Researcher: The target is a putative RNA-binding protein associated with RNase of the E/G family, from Gemmatimonadota.

Target sequence: MAEPSYAAGETIEIHYLRPPDRVTVFRQRVVDDNETVVVTYLPSAELRKPVMAGGRVVLEPGAPVVWFSYRGETWHDVGRFHLADGTFTGIYANVLTPVRMRGARWDTTDLFLDVWMGADGRVELLDRDEFDAAVAKGVVSAADAERAFTEAERLIQGARQGAWPPAHVAEWTLERVREVAGAAG

Starting nanobody, numbered sequentially: EVQLLESGGGLVQPGGSLRLSCAASGFTVSDYPMSWVRQAPGKGPEWVSGIMSYGLTTYYARSVEGRFTISRDNSKNTLYLQMNSLRAEDTAVYYCAKYRKYDGGEGSLNFEHRGQGTLVTVSS

Computed backbone of the complex, before any changes:
């Protein structure tokens, strides 16, 4: 029924606009594509400092990440986060405008809010202060702000009820991703 | 001793293209975040584009995104800026900049070193 648009091993560039004036371009390798989600692999996170959630390091510079980008009107992506040695720490969702996949170029706008679900099951809204500041400055429209906050709340509620993240996020472990990336080689 | 030598500037008409080069010595360009910074006559410095040390992540000021592309050639230890669809407001001296390993790349002007610059003039 659905046809893959991207083959394993293809490189895509994700253009993230952070309002008002910065675009970050991430190069990632496709691992899998189905009608709902494209799974990509970032072998080494290029960070200035570790990502923190709940007072703990959840992503280290140099750590691998498995990313999930959704077709349609989904206002978030999902990342499986690790320490540099590959130890899984949890699930990180960026709230963003729906990803527009135009061949090897993907476009989205960062809406500042993030949702964390740790490997211990703990759920947390991140970066509320940055979101509030962006809304106050008018760099995020009122409509986008409302949609972003609603999305973050639905993810948190879903995580607490065991309804989010979808099963494919747990199934695409770092080990499986590395096997596919090595075979596609 | 760290050295950065920019080249490739010149006079170009609006809509034209130039490719700037930054030959680096005294360090390995792929080990550090690098950026291009420009300074128009009589104005303060403006960050233009950056590339992280591993090269999987690049950054652009919104005003140049889609027109400019930062890249590097590790075999030549050289950073590049491809500039297309040039406009009069792009007229400036362009500098490449080296950051400490855990700084830069995100619009920061807090670089460790920069070169002498190369002049780009966009004029009819």
């Amino acid at each position: 029924m659905a046809e893959p648009s991207y083959a394993a091993g293809e490189t895509i560039e994700i253009h993230y606009l952070r309002p008002p004036d910065r675009v970050t371009v991430f190069r990632q390798r496709v691992v899998d594509d189905n009608e709902t989600v494209v799974v990509t692999y970032l072998p080494s996170a290029e960070l200035r400092k570790p990502v923190m959630a709940g007072g703990r390091v959840v992503l280290e510079p140099g750590a691998p990440v498995v990313w999930f980008s959704y077709r349609g009107e989904t206002w978030h992506d999902v990342g499986r986060f690790h320490l540099a040695d590959g130890t899984f720490t949890g699930i990180y969702a960026n709230v963003l405008t729906p990803v527009r996949m135009r061949g090897a170029r993907w476009d989205t706008t960062d809406l500042f809010l993030d949702v964390w679900m740790g490997a211990d099951g703990r759920v947390e809204l991140l970066d509320r202060d940055e979101f509030d500041a962006a809304v106050a400055k008018g760099v995020v429209s009122a409509a986008d702000a409302e949609r972003a906050f609603t999305e973050a709340e639905r993810l948190i509620q879903g995580a607490r009820q065991g309804a989010w993240p979808p099963a494919h996020v747990a199934e695409w472990t770092l080990e499986r991703v590395r096997e596919v990336a090595g075979a596609a080689g | 001793e760290v050295q950065l030598l920019e080249s490739g500037g010149g006079l170009v008409q609006p809509g034209g293209s130039l490719r700037l080069s930054c030959a680096a010595s005294g360090f390995t360009v792929s080990d550090y975040p690098m950026s291009w910074v420009r300074q128009a006559p009589g104005k303060g410095p403006e960050w233009v584009s950056g590339i992280m040390s591993y090269g999987l992540t690049t950054y652009y000021a919104r005003s140049v995104e889609g027109r400019f592309t930062i890249s590097r050639d590790n075999s030549k230890n050289t950073l590049y800026l491809q500039m297309n669809s040039l406009r009069a407001e792009d007229t400036a001296v362009y500098y490449c900049a080296k950051y400490r390993k855990y700084d830069g790349g995100e619009g920061s002007l807090n670089f460790e070193h920069r070169g002498q610059g190369t002049l780009v003039t966009v004029s009819s």

Modeller: All the structures and binding outcomes here are computed predictions, not measurements.

Researcher: Can I order the nanobody with T57W, in CDR2, without worrying about losing binding?

Modeller: No, predicted binding drops sharply. In the parent, Thr57 rests against the target's Phe26 and hydrogen bonds to its Glu46 through both backbone and side chain. With tryptophan, no reliable complex emerges, probably because the large ring cannot fit where threonine sits. The starting design remains the parent.

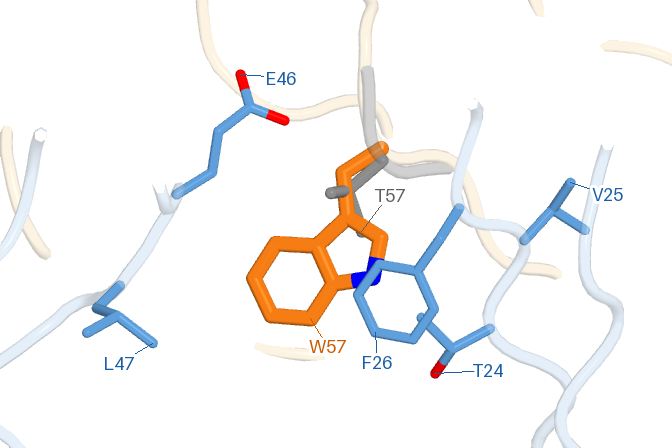
T57W overlaid on the parent's pose, with the old side chain gray, the new one orange and target residues, including Phe26 and Glu46, blue. These views use one predicted model apiece and draw its polar contacts as dashes; some don't hold up in repeat predictions, and the text doesn't count them.

Researcher: Compare the Y59N design with the parent: which binds the target more tightly?

Modeller: The parent does, by a wide predicted margin. Tyr59 in CDR2 lies against the target's Thr24, whereas the asparagine design cannot be placed with confidence. A short polar amide presumably cannot replace the broad surface of the ring, so tyrosine stays.

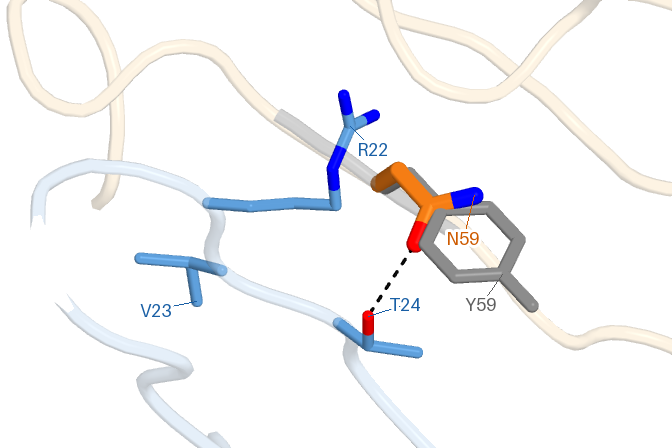
Y59N beside the target's Arg22, Val23 and Thr24.

Researcher: Which direction does affinity move with T58L?

Modeller: Upward, and strongly, in the prediction. This CDR2 position pairs backbone to backbone with Val25, on a strand of the target. Leucine keeps that hydrogen bond and also presses against the valine, and this added hydrophobic contact likely explains the gain. The T58L design becomes the parent.

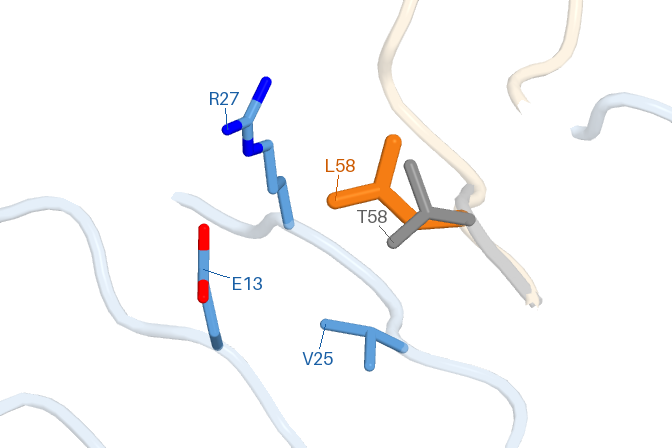
T58L with the target's Glu13, Val25 and Arg27.

Researcher: Would L58K, at that same position, disrupt binding?

Modeller: Yes, modelled binding is severely disrupted. Where leucine has both a backbone bond and a hydrophobic contact with the target's Val25, lysine yields no convincing bound arrangement. Its positive charge may be poorly tolerated beside that valine and the target's nearby Arg27. Leu58 is retained.

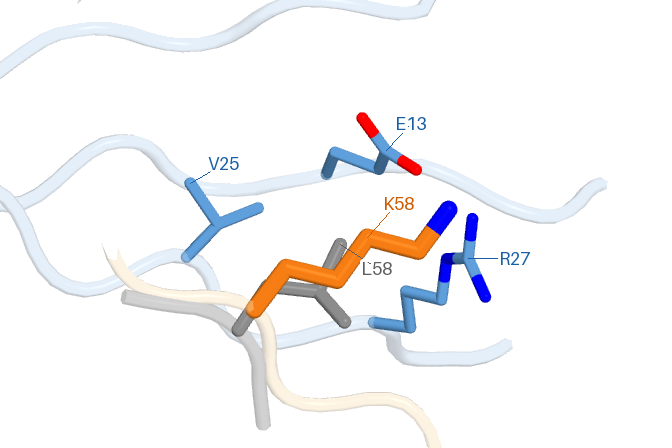
L58K superimposed on the parent's pose, near the target's Glu13, Val25 and Arg27.

Researcher: How does G55Q, also in CDR2, change affinity?

Modeller: It is predicted to lower it greatly, so glycine stays. The backbone at position 55 hydrogen bonds to the target's Arg27 with either residue. Nearby, the target's Ser44 loses contact with the binder's Tyr54 and meets its Leu56 instead, suggesting that the loop adjusts to accommodate a side chain.

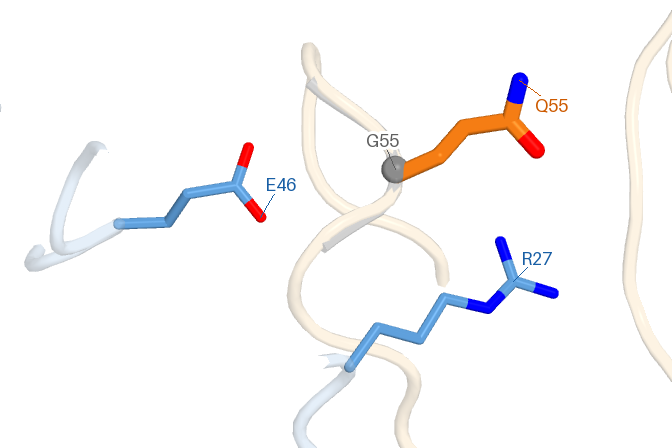
G55Q alongside the target's Arg27 and Glu46.

Researcher: I only have budget for designs that improve binding. Does G55E qualify?

Modeller: It doesn't; computed binding falls steeply. Glutamate keeps the backbone bond to the target's Arg27 but gains no salt bridge with it, despite the opposite charges. The contacts do not explain the loss. One possibility is that the loop needs a backbone shape that glycine adopts most easily.

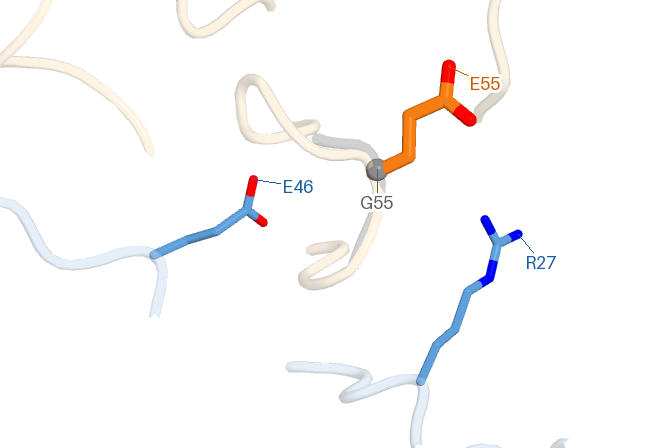
G55E near the target's Arg27 and Glu46.

Researcher: Can I order G55S without risking a loss of binding?

Modeller: No, binding is expected to drop, though less than with glutamine or glutamate. The backbone bond to the target's Arg27 survives, but the binder's Tyr54 no longer rests on the target's Ser44. Even a small side chain seems to disturb this loop, and the parent keeps Gly55.

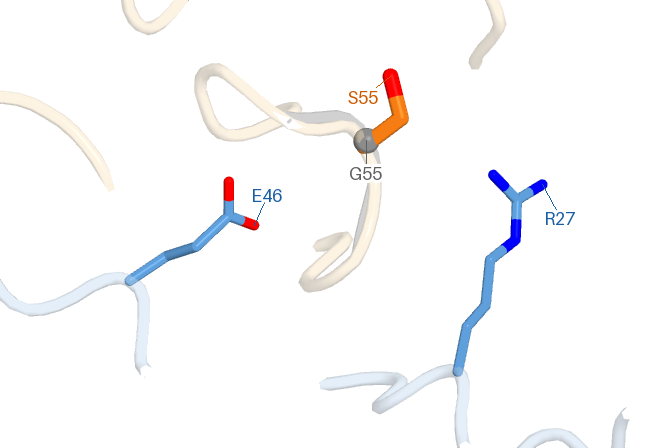
G55S with the target's Arg27 and Glu46.

Researcher: Between the L58S design and the parent, which binds more tightly?

Modeller: The parent is predicted to bind far more tightly. Serine preserves the backbone pairing with the target's Val25 but gives up leucine's packing against it, and the binder's Gly55 loses its bond to the target's Arg27. Together with threonine and lysine, this suggests that position 58 needs a substantial nonpolar side chain.

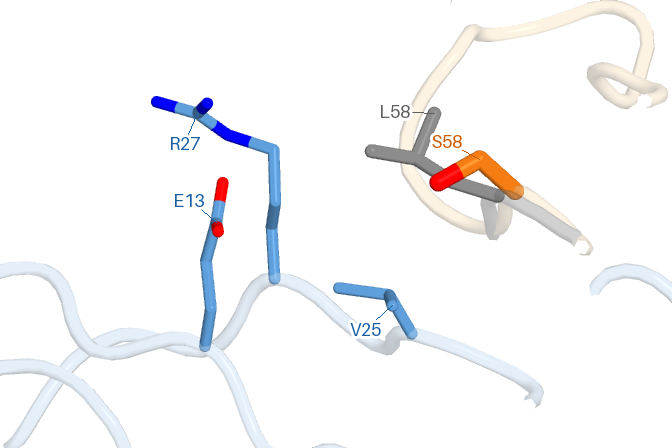
L58S beside the target's Glu13, Val25 and Arg27.

Researcher: Which way does affinity move with T57P?

Modeller: Steeply downward, by the prediction. In the current parent, Thr57 nestles against the target's Phe26 and Glu46, bonding to the latter through backbone and side chain. The proline design has no dependable docked structure. Proline lacks both an amide hydrogen and a hydroxyl, and it restricts the backbone, any of which could matter here.

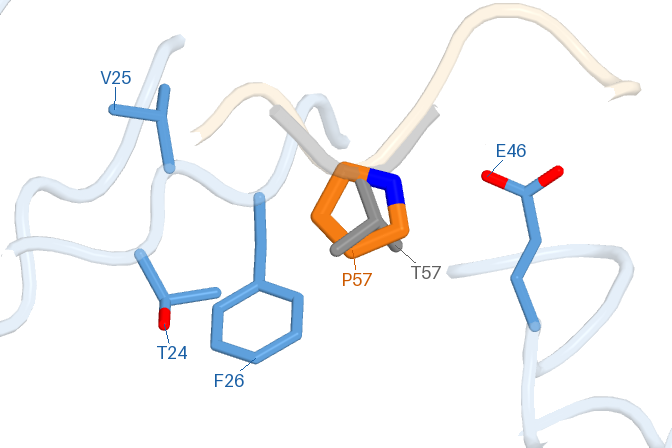
T57P placed on the parent's pose, with the target's Thr24, Val25, Phe26 and Glu46.

Researcher: Would T57V disrupt binding to the target?

Modeller: Yes, predicted binding weakens, though less than with proline. Valine has nearly threonine's shape and retains the packing against the target's Phe26 and Glu46, along with the backbone bond. What disappears is the side-chain hydrogen bond to Glu46, so a hydroxyl appears to suit that carboxylate better than a methyl group does. Thr57 stays.

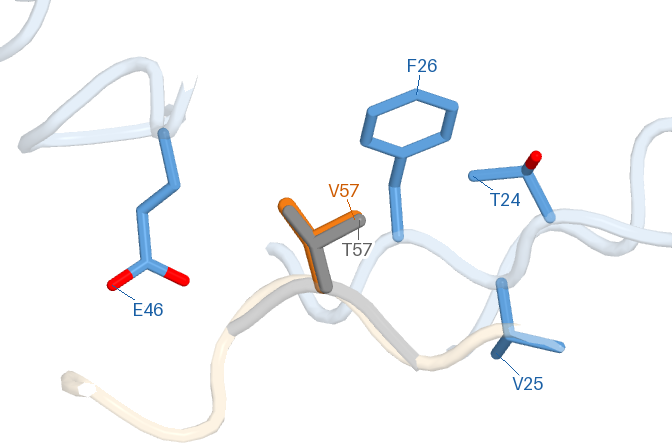
T57V among the target's Thr24, Val25, Phe26 and Glu46.

Researcher: What does the CDR2 mutation L56I do to affinity?

Modeller: It is expected to lower it a great deal. Leu56 makes backbone hydrogen bonds with the target's Arg27 and Glu46 and leans on its Leu42 and Pro43. Isoleucine keeps those bonds and the Leu42 contact, but packs against Arg27 in place of Pro43. Branching closer to the backbone probably puts its bulk in a less useful place.

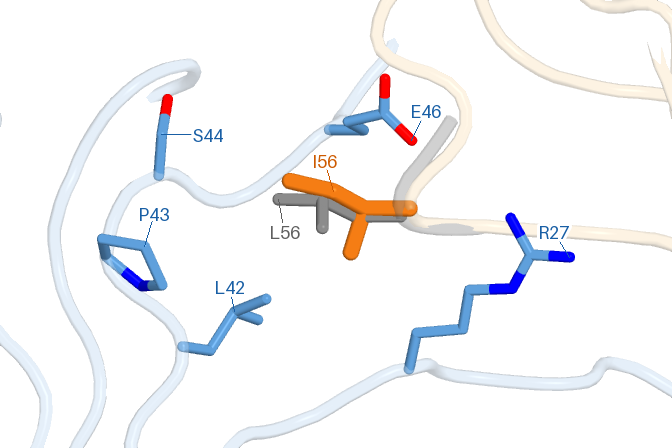
L56I with the target's Arg27, Leu42, Pro43, Ser44 and Glu46.

Researcher: If I pay only for improved binding, does G55Y qualify?

Modeller: It doesn't; modelled binding goes down. Tyrosine keeps the backbone bond to the target's Arg27 and also lies against that residue, while the binder's Leu56 picks up the target's Ser44. Added contacts do not account for a loss, but they may partly offset the cost of replacing glycine, since the drop is smaller than with glutamine or glutamate.

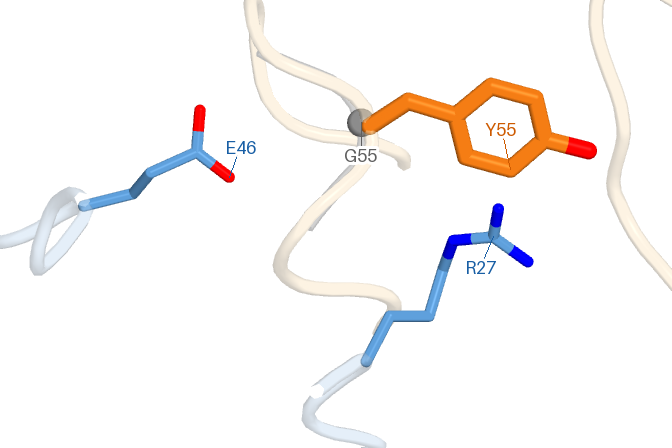
G55Y next to the target's Arg27 and Glu46.

Researcher: Can I order L56F and count on keeping binding?

Modeller: No, binding is predicted to decline, though less than with isoleucine. Phenylalanine keeps leucine's backbone bonds and its contacts with the target's Leu42 and Pro43, and reaches Ser44 as well. The contacts give no clear cause; perhaps the rigid ring fits this surface less comfortably. Leu56 remains.

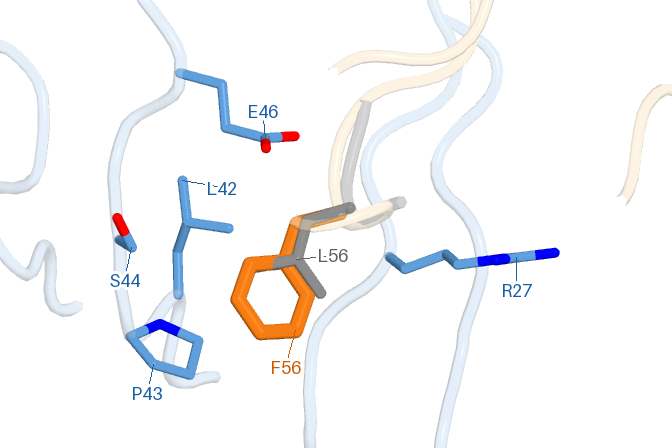
L56F beside the target's Arg27, Leu42, Pro43, Ser44 and Glu46.

Researcher: Compare E106W, in CDR3, with the parent: which binds more tightly?

Modeller: The parent does, according to the prediction. Its Glu106 makes a backbone hydrogen bond to the target's Arg22. Tryptophan loses that bond and only grazes the target's Arg48. An acidic residue plausibly suits these arginines better than a bulky ring that finds little to rest on, so Glu106 is kept.

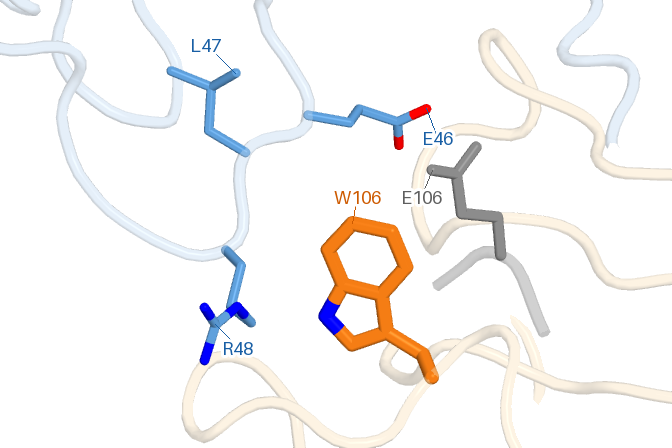
E106W with the parent overlaid on the new pose, near the target's Glu46, Leu47 and Arg48.

Researcher: In which direction does S53P, in CDR2, move affinity?

Modeller: Upward, as computed, so this mutation is carried forward. Serine and proline both merely brush the target's Glu46, and direct contacts do not explain the gain. Proline may steady the loop in a shape that presents the neighbouring residues well.

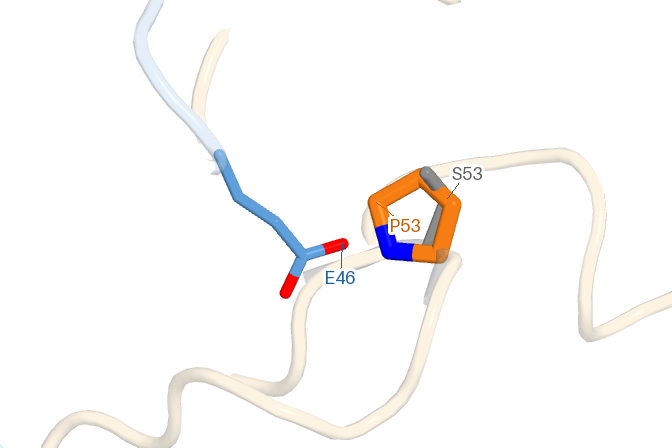
S53P near the target's Glu46.

Researcher: Which design ranks best overall?

Modeller: The one combining S53P and T58L. It is predicted to bind far better than the starting design, and its interface is modelled with confidence.

Its sequence is: EVQLLESGGGLVQPGGSLRLSCAASGFTVSDYPMSWVRQAPGKGPEWVSGIMPYGLTLYYARSVEGRFTISRDNSKNTLYLQMNSLRAEDTAVYYCAKYRKYDGGEGSLNFEHRGQGTLVTVSS

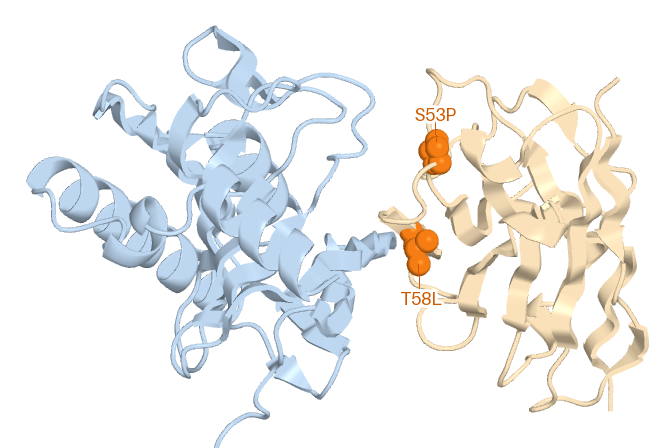
The whole final complex, with the target pale blue, the binder pale orange and the side chains from S53P and T58L as orange spheres.

Researcher: What does this target want from a binder?

Modeller: The predictions favor CDR2 and the adjoining framework running alongside a target strand, with the binder's Leu56, Leu58 and Tyr60 pairing backbone to backbone with the target's Arg27, Val25 and Val23. The target's Glu46 receives backbone hydrogen bonds from the binder's Tyr54, Leu56 and Thr57. Framework residues extend the site, although no mutation here tests them: Trp47 meets the target's Arg22, Arg62 its Leu17, Pro20 and Asp21, and Glu65 its His15, Val23 and Arg105.

For binder side chains, they favor leucine at 58 to cover the target's Val25, leucine at 56 against its Leu42 and Pro43, and tyrosine at 59 over its Thr24. Threonine is preferred at 57, though its side-chain bond to the target's Glu46 is absent from the final model and may not be the whole reason. Glycine at 55 and proline at 53 probably serve the loop's shape, and glutamate outranks tryptophan at 106.

They argue against adding a side chain at 55, putting isoleucine or phenylalanine at 56, using tryptophan, proline or valine at 57, placing a polar or charged residue at 58, and trading the ring at 59 for a small amide.